User: The target is the pentatricopeptide repeat-containing protein At1g06143-like from Mesangiospermae, possibly just one domain of it.

Target sequence: MSYHGLVLAHLRAAELELARQVFDNMPEKDVVSWTAMVSGYSHAKRSREALELFWKMRDVGVRPDEVTIVSVISACTNLGDLETGINVHSYIDENGFGWMVSLCNALIDMYAKCGCISRAWQVFNNMSRKSLITWNSMIVACANHGYVEDACGLFSLYVEFRGCTR

Starting minibinder: MEKIKAIVSIFETLVLAYEEGEPDNPEFLKIQIENFQEYYNKFSPEEQKEIKKELKKVMKEYAPDNKEFFEEFLKILKER

Modelled complex:
């Protein structure tokens, strides 16, 4: 069985320590193996380990993909770690990922859950293109923070926006 | 505006997004379900009954193509 196959087999069995041992012993690690480990840790709510592995991925010069970055944002969200979330956001902007609506949607959710709804609003307002999930992410952020009037106002604007663009 | 209207709006937006083919990443789907469940759980049992009634109206009105996803989602909310 290949190193990649062993990592995936252990992750599917929720054997993170064994998956990590196989991963650490791989002579060459590619984006697929890094993504699998970061996502595996993030899904298991081992958020600090996911973040540490992400920084190592960067340090060795492996460019993360969308799946990896979403998993990292989710890890920040789970920890409520605003400072790390800001650093990941800066990485996204500095490395040409800032156009991706999916990552912006994840950032809105992260900022809201980390207690910084003002930064969630900044992401939302600065997006040149918004998807329906973008609108929903901001609506739910407002609703969960008790800003019910803002949530309903956003829904009204989304209905107007949908009518204009469709 | 009432908070029940807000949570119904969240669900309605999800239905519309799926009708338009957004988004296809399983992580985003999981996040949306978790966010809805978190907010829903803050409501009283009486409020939850009203929310379920309104969600059923949304499902009926829009008849979303991804019925399996929404049926699993609504099972959490259904009384047996």
């Amino acid at each position: 069985m290949s190193y990649h196959g062993l990592v995936l087999a252990h992750l599917r069995a929720a054997e993170l320590e064994l998956a990590r041992q196989v991963f650490d012993n791989m002579p060459e690690k590619d984006v697929v193996s890094w993504t699998a480990m970061v996502s595996g840790y993030s899904h298991a709510k081992r958020s600090r380990e996911a973040l540490e592995l992400f920084w190592k991925m960067r340090d060795v010069g492996v460019r993360p993909d969308e799946v990896t970055i979403v998993s990292v944002i989710s890890a920040c969200t789970n920890l409520g770690d605003l400072e790390t979330g800001i650093n990941v956001h800066s990485y996204i902007d500095e490395n040409g990922f800032g156009w991706m609506v999916s990552l912006c949607n994840a950032l809105i959710d992260m900022y809201a859950k980390c207690g910084c709804i003002s930064r969630a609003w900044q992401v939302f307002n600065n997006m040149s293109r918004k998807s329906l999930i973008t609108w929903n992410s901001m609506i739910v952020a407002c609703a969960n923070h008790g800003y019910v009037e803002d949530a309903c106002g956003l829904f009204s604007l989304y209905v107007e926006f949908r009518g204009c663009t469709r | 505006m009432e908070k029940i209207k807000a949570i119904v709006s969240i669900f309605e937006t999800l239905v519309l997004a799926y009708e338009e083919g957004e988004p296809d990443n399983p992580e985003f789907l999981k996040i949306q379900i978790e966010n809805f469940q978190e907010y829903y759980n803050k409501f009283s049992p009486e409020e939850q009954k009203e929310i379920k009634k309104e969600l059923k109206k949304v499902m009926k009105e829009y008849a979303p193509d991804n019925k399996e996803f929404f049926e699993e989602f609504l099972k959490i909310l259904k009384e047996r």

Model: All structures and binding outcomes here are computed predictions, not experimental measurements.

User: The first trial is I31L, in the binder's second helix, where I31 grazes the target's D109. What happens?

Model: Computed binding stays about level. L31 rests more fully against D109, but a greasy side chain probably gains little from a charged partner. The starting design remains the incumbent.

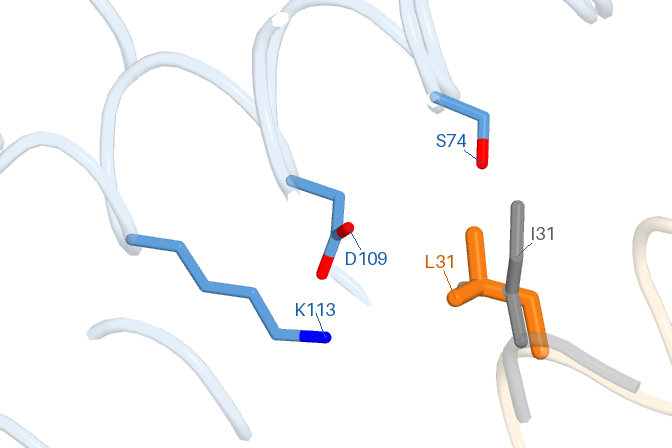
I31L near target S74, D109 and K113, with the old side chain gray, the new one orange and target residues blue. Only one of the repeated predictions is pictured each time, with dashes for its possible hydrogen bonds; the discussion ignores those that don't recur across predictions.

User: Further along that helix, Y39 lies against the target's A143 and N144. What does Y39Q do?

Model: It is predicted to be damaging and is dropped. The binder has no reliable placement, so there are no new contacts to read. Glutamine may be a poor substitute for a broad ring covering this surface.

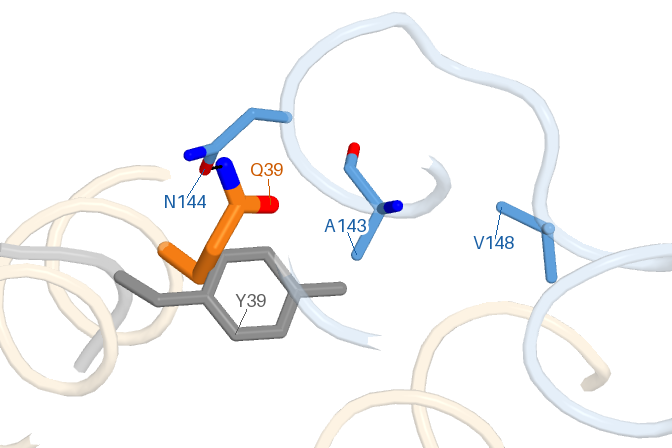
Y39Q beside target A143, N144 and V148.

User: And Y39V, replacing the same ring over target A143 and N144?

Model: This design is also less likely to bind, by the model, so Y39 stays. Again the placement is uncertain. Valine is hydrophobic but short and less suited to helices, which suggests that greasiness alone is not enough.

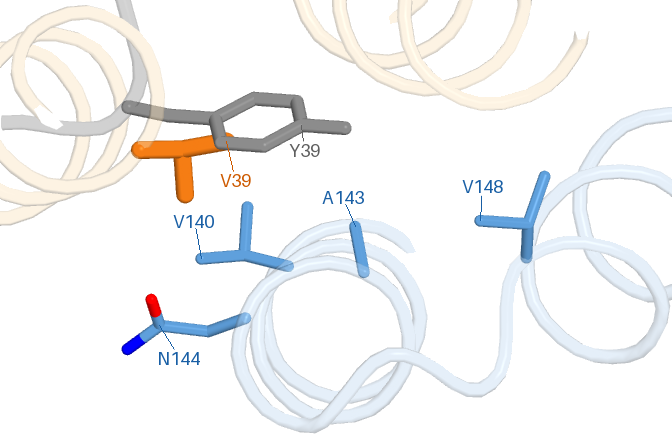
Y39V with target V140, A143, N144 and V148.

User: In the first helix, A6 only brushes the target's V148, A151 and C152. How does A6L fare?

Model: Computed binding goes up sharply, and this design becomes the incumbent. L6 sits against target A151, C152 and F155, probably filling a hydrophobic space that alanine leaves open. Contacts shift along the helix too: the backbone of binder I10 gains a hydrogen bond to target N136, and binder T13 reaches target L132, while binder L14, L16 and E20 lose some packing.

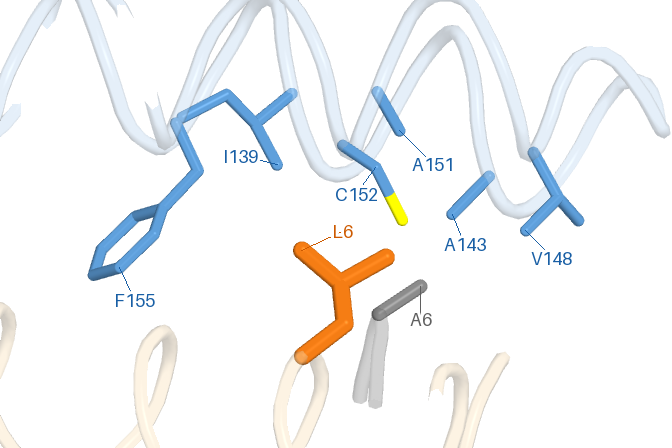
A6L among target I139, A143, V148, A151, C152 and F155.

User: In the loop between the helices, E22 hydrogen-bonds to the target's S131 and leans on I133. What about E22S?

Model: It is expected to hurt and is not kept. S22 makes no lasting contact, and neighboring P23 comes off target I133, although binder K42 gains a hydrogen bond to the backbone of target N144. Serine may be too short to hold the loop against the target.

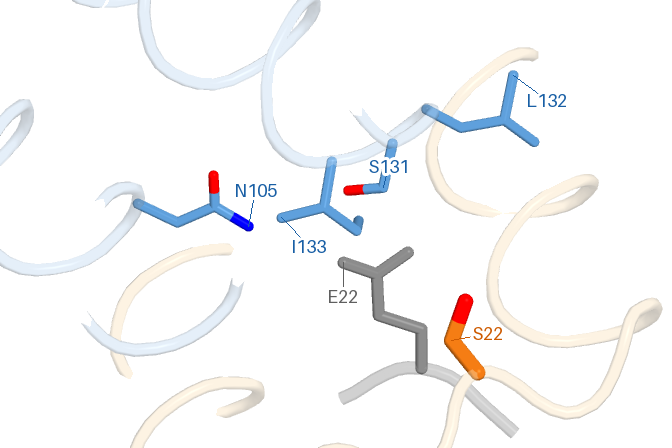
E22S near target N105, S131, L132 and I133.

User: What if E22R replaces that glutamate, the partner of target S131 and I133?

Model: The design is predicted to bind worse, so E22 stays. R22 finds no stable partner, and P23 and K42 respond as they do with serine. Length alone evidently does not suffice. Both results fit a need for glutamate's combination of reach and hydrogen-bond acceptors.

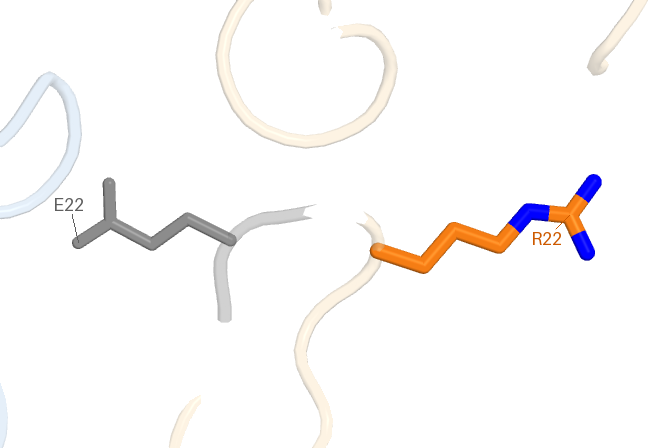
E22R, with the old binder overlaid on the new pose and no target residue near enough to draw.

User: A17, in the first helix, sits against the target's L132 and I133. What comes of A17G?

Model: Computed binding goes down, and the change is discarded. G17 hardly meets either residue. Binder P23 loses target I133, and E27 replaces F28 against target V70. Alanine's methyl group probably supplies a close hydrophobic fit, and glycine may also loosen the helix.

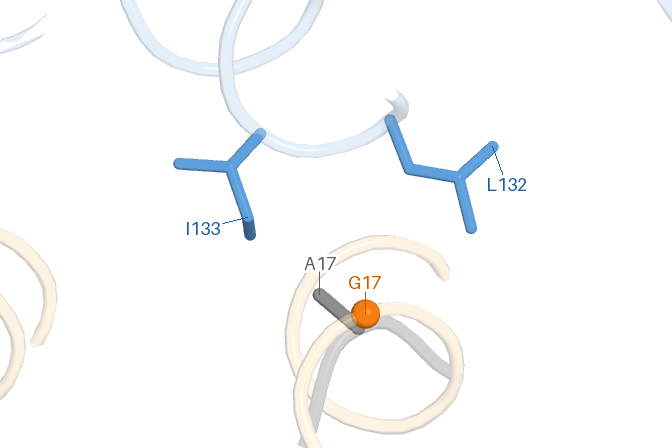
A17G opposite target L132 and I133.

User: The next trial combines E20F and E27L. E20, in the first helix, grazes target L132, while E27, in the second, rests on target S71 and hydrogen-bonds to it.

Model: Together they are predicted to be damaging, so the incumbent stands. F20 has no consistent contact, and L27 lies against target H43, V70 and S71 without the hydrogen bond. Binder E34 gains a salt bridge to target K45, but P23 and F28 lose target I133 and A106, respectively. Those losses may matter, though neither change can be blamed individually.

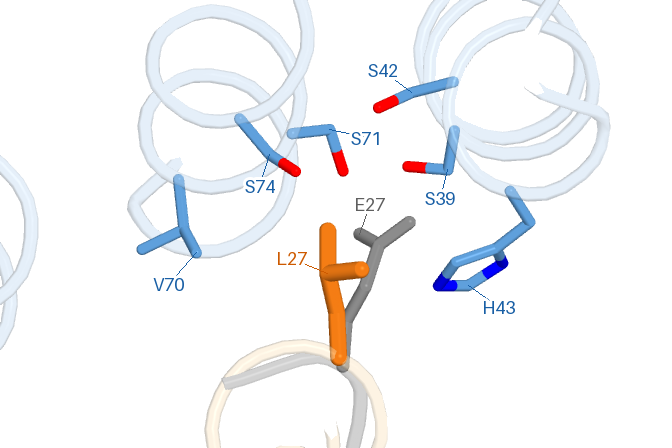
E27L near target H43, V70 and S71.

User: What about L6N with Y39W? L6 contacts target A151, C152 and F155. Y39 covers target A143, and its backbone hydrogen-bonds to N144.

Model: The pair is far less likely to bind, by the model, and is dropped. No dependable pose emerges. Asparagine puts a polar group into a hydrophobic patch, and tryptophan may be too bulky for its site, but this trial cannot separate the two effects.

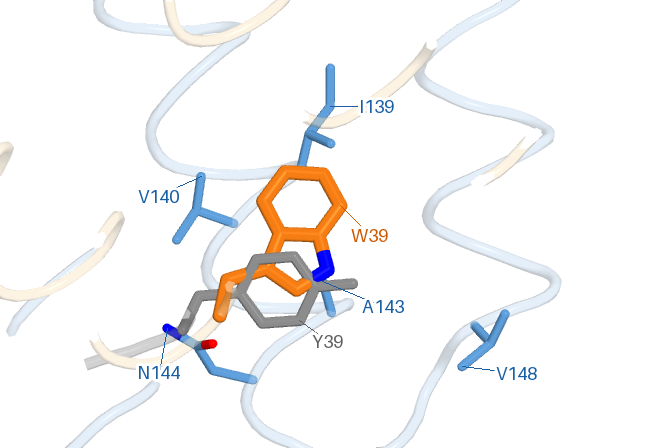
Y39W with target I139, V140, A143, N144 and V148.

User: Now T13I and Q37K. T13, in the first helix, touches target L132, N136 and Y158. Q37, in the second, has no regular target contact.

Model: This design is predicted to bind better and becomes the incumbent, with L6 retained. I13 keeps threonine's partners and adds target F155, while K37 stays clear of the target. Binder K42 trades packing on target N144 for a hydrogen bond to its backbone. Replacing a hydroxyl with hydrocarbon beside aromatic rings is a plausible explanation, but a contribution from Q37K cannot be excluded.

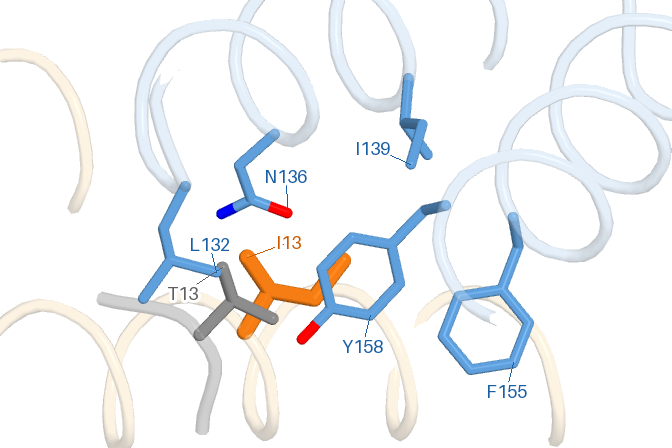
T13I among target L132, N136, I139, F155 and Y158.

User: E38, in the second helix, rests against the target's N144. How does E38I do?

Model: It is predicted to be tolerated, with no clear gain, so it is not adopted. I38 rests on N144 too, suggesting that this contact does not depend on a negative charge.

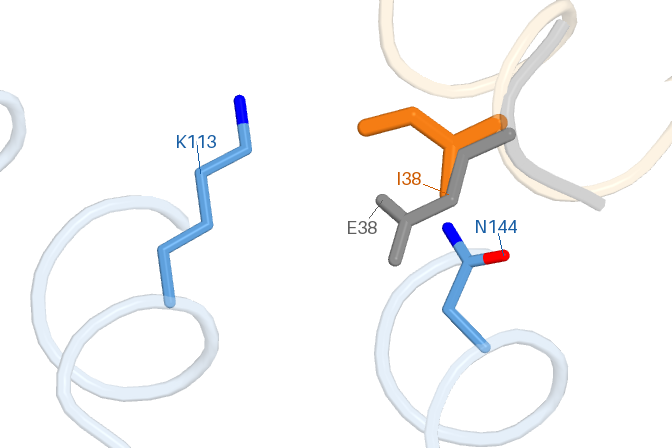
E38I near target K113 and N144.

User: Consider S9G with Y39F. S9, in the first helix, lies against target F155. Y39 has its ring on target A143 and its backbone bonded to N144.

Model: Computed binding hardly moves, and the incumbent stays. G9 only skims F155, while F39 preserves both of tyrosine's interactions. The ring may be what counts at position 39.

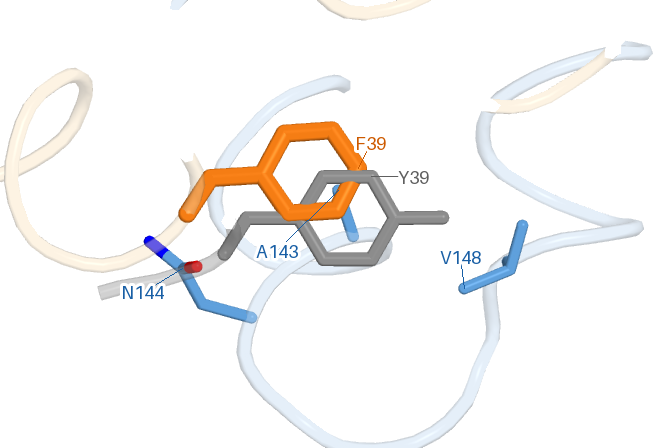
Y39F beside target A143, N144 and V148.

User: And L16A with Y39F? L16, in the first helix, lightly touches target L132 and Y158, and Y39 meets target A143 and N144.

Model: The design is about as likely to bind as the incumbent, by the model, and is set aside. A16 brushes target L132, Y158 and R162, F39 keeps tyrosine's contacts, and binder L6 loses target C152. Leucine's bulk at position 16 seems dispensable, probably because it is so loosely engaged.

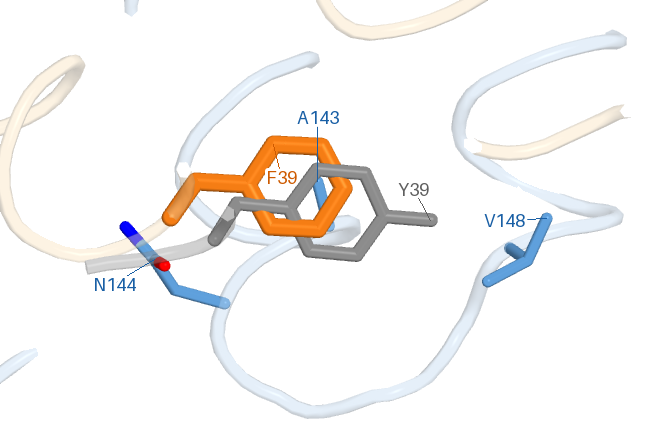
Y39F alongside target A143, N144 and V148.

User: What does Y39F do alone, where tyrosine meets target A143 and N144?

Model: It is expected neither to help nor to hurt, so Y39 remains. F39 still covers A143, and the hydrogen bond to N144 survives because it comes from the binder's backbone. Given the glutamine and valine results, the ring appears useful and its hydroxyl optional.

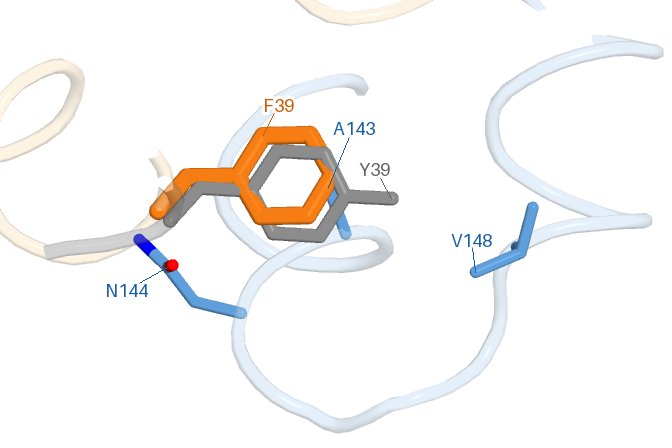
Y39F with target A143, N144 and V148.

User: And S9G alone, removing the serine side chain that touches target F155?

Model: Computed binding is essentially unchanged, and S9 stays. G9 makes only glancing contact with F155. Serine's small contact probably adds little, with I13 also covering that ring.

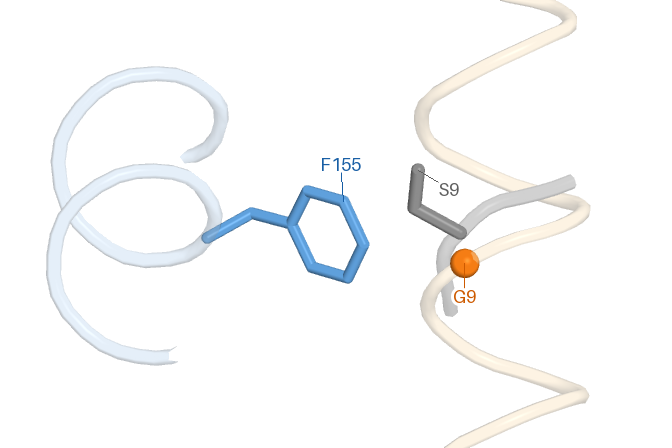
S9G next to target F155.

User: The next trial pairs E27M with Y39F. In the incumbent, E27 just brushes target H43, and Y39 contacts target A143 and N144.

Model: The pair is predicted to be tolerated without an advantage, so neither is kept. M27 settles against target S71, and F39 behaves as before. Binder I31 gains contact with target D109, while binder E20 loses a salt bridge to target R162. These shifts may offset one another, or each may matter little.

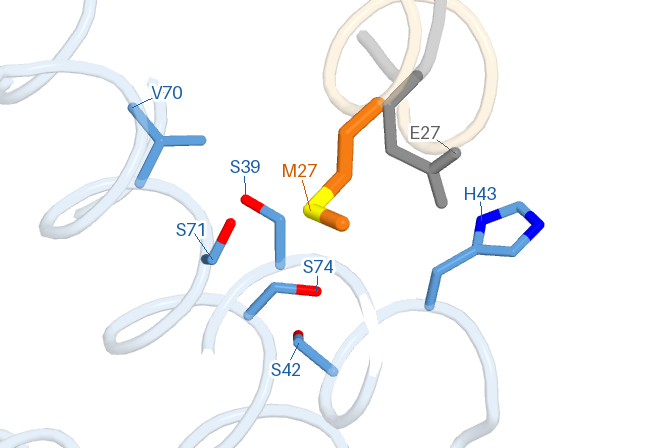
E27M near target H43, V70 and S71.

User: What about E38I and Y39F together? E38 leans on target N144, while Y39 covers A143 and bonds to N144 through its backbone.

Model: The design is predicted to bind about as well as the incumbent, which stays. Both replacements preserve the old contacts. Each is neutral alone, and combining them reveals no extra benefit.

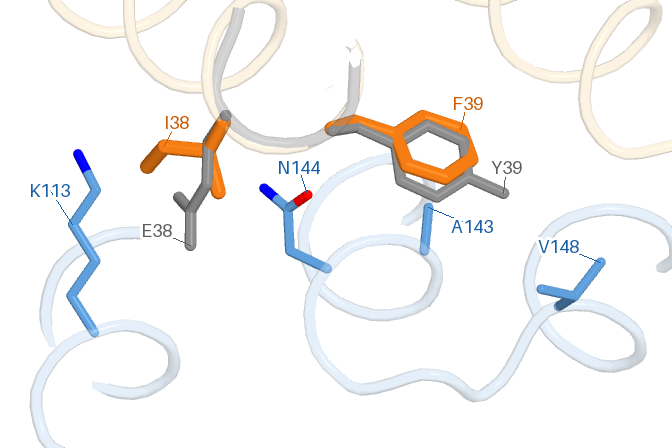
Y39F and E38I with target K113, A143, N144 and V148.

User: How about E20V with F28Y? E20 forms a salt bridge with target R162, and F28, in the second helix, lies against target V70, S102 and A106.

Model: Computed binding holds roughly steady, and the incumbent is retained. V20 gives up the salt bridge and grazes target L132. Y28 lies against target N105, A106 and I133 and hydrogen-bonds to the backbone of N105 and A106. Binder E22 also gains a bond to the backbone of target I133. The new bonds may compensate for the lost bridge, but the changes are not tested separately.

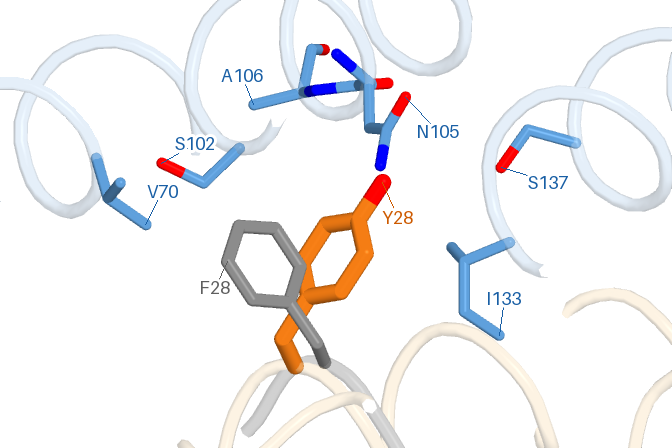
F28Y among target V70, S102, N105, A106, I133 and S137.

User: Which design is best overall, and what does this target want?

Model: The best carries A6L, T13I and Q37K. It is predicted to bind far better than the starting design, with a confidently modelled interface.

Final sequence: MEKIKLIVSIFEILVLAYEEGEPDNPEFLKIQIENFKEYYNKFSPEEQKEIKKELKKVMKEYAPDNKEFFEEFLKILKER

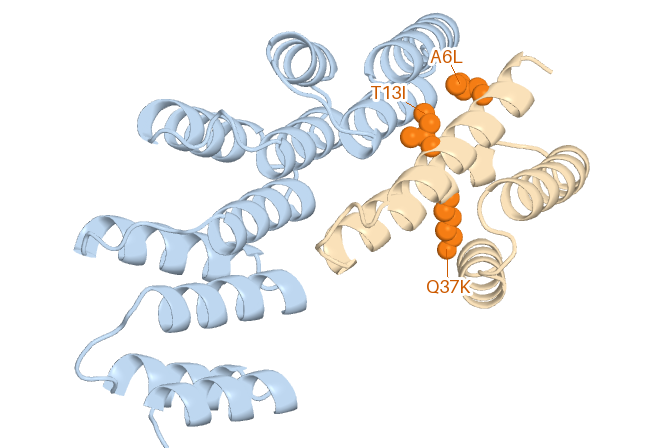
The final complex, with the target pale blue, the binder pale orange and side chains that differ from the start as orange spheres.

The predictions favor a hydrophobic stripe along the binder's first helix. Leucine at position 6, against target A151 and C152, has the strongest support. I10 lies on target I139 and V140, and isoleucine at 13 reaches target F155 and Y158, though its predicted benefit comes paired with Q37K. At 17, alanine is favored over glycine against target L132 and I133.

In the loop, they favor glutamate at 22, bonded to target S131. In the second helix, they favor tyrosine or phenylalanine at 39, over target A143. The modelled interface also includes F28 against target V70, S102 and A106, Q32 bonded to target S137, and N35 bonded to target D109 and K113, although Q32 and N35, like I10, are never varied.

Binder positions 9, 16, 31 and 38 accept the replacements tried without predicted gain. The predictions argue against serine or arginine at 22, glutamine or valine at 39, and the pairs L6N with Y39W and E20F with E27L. They favor added hydrophobic bulk where it meets a nonpolar target patch, with the loop's polar anchor left intact.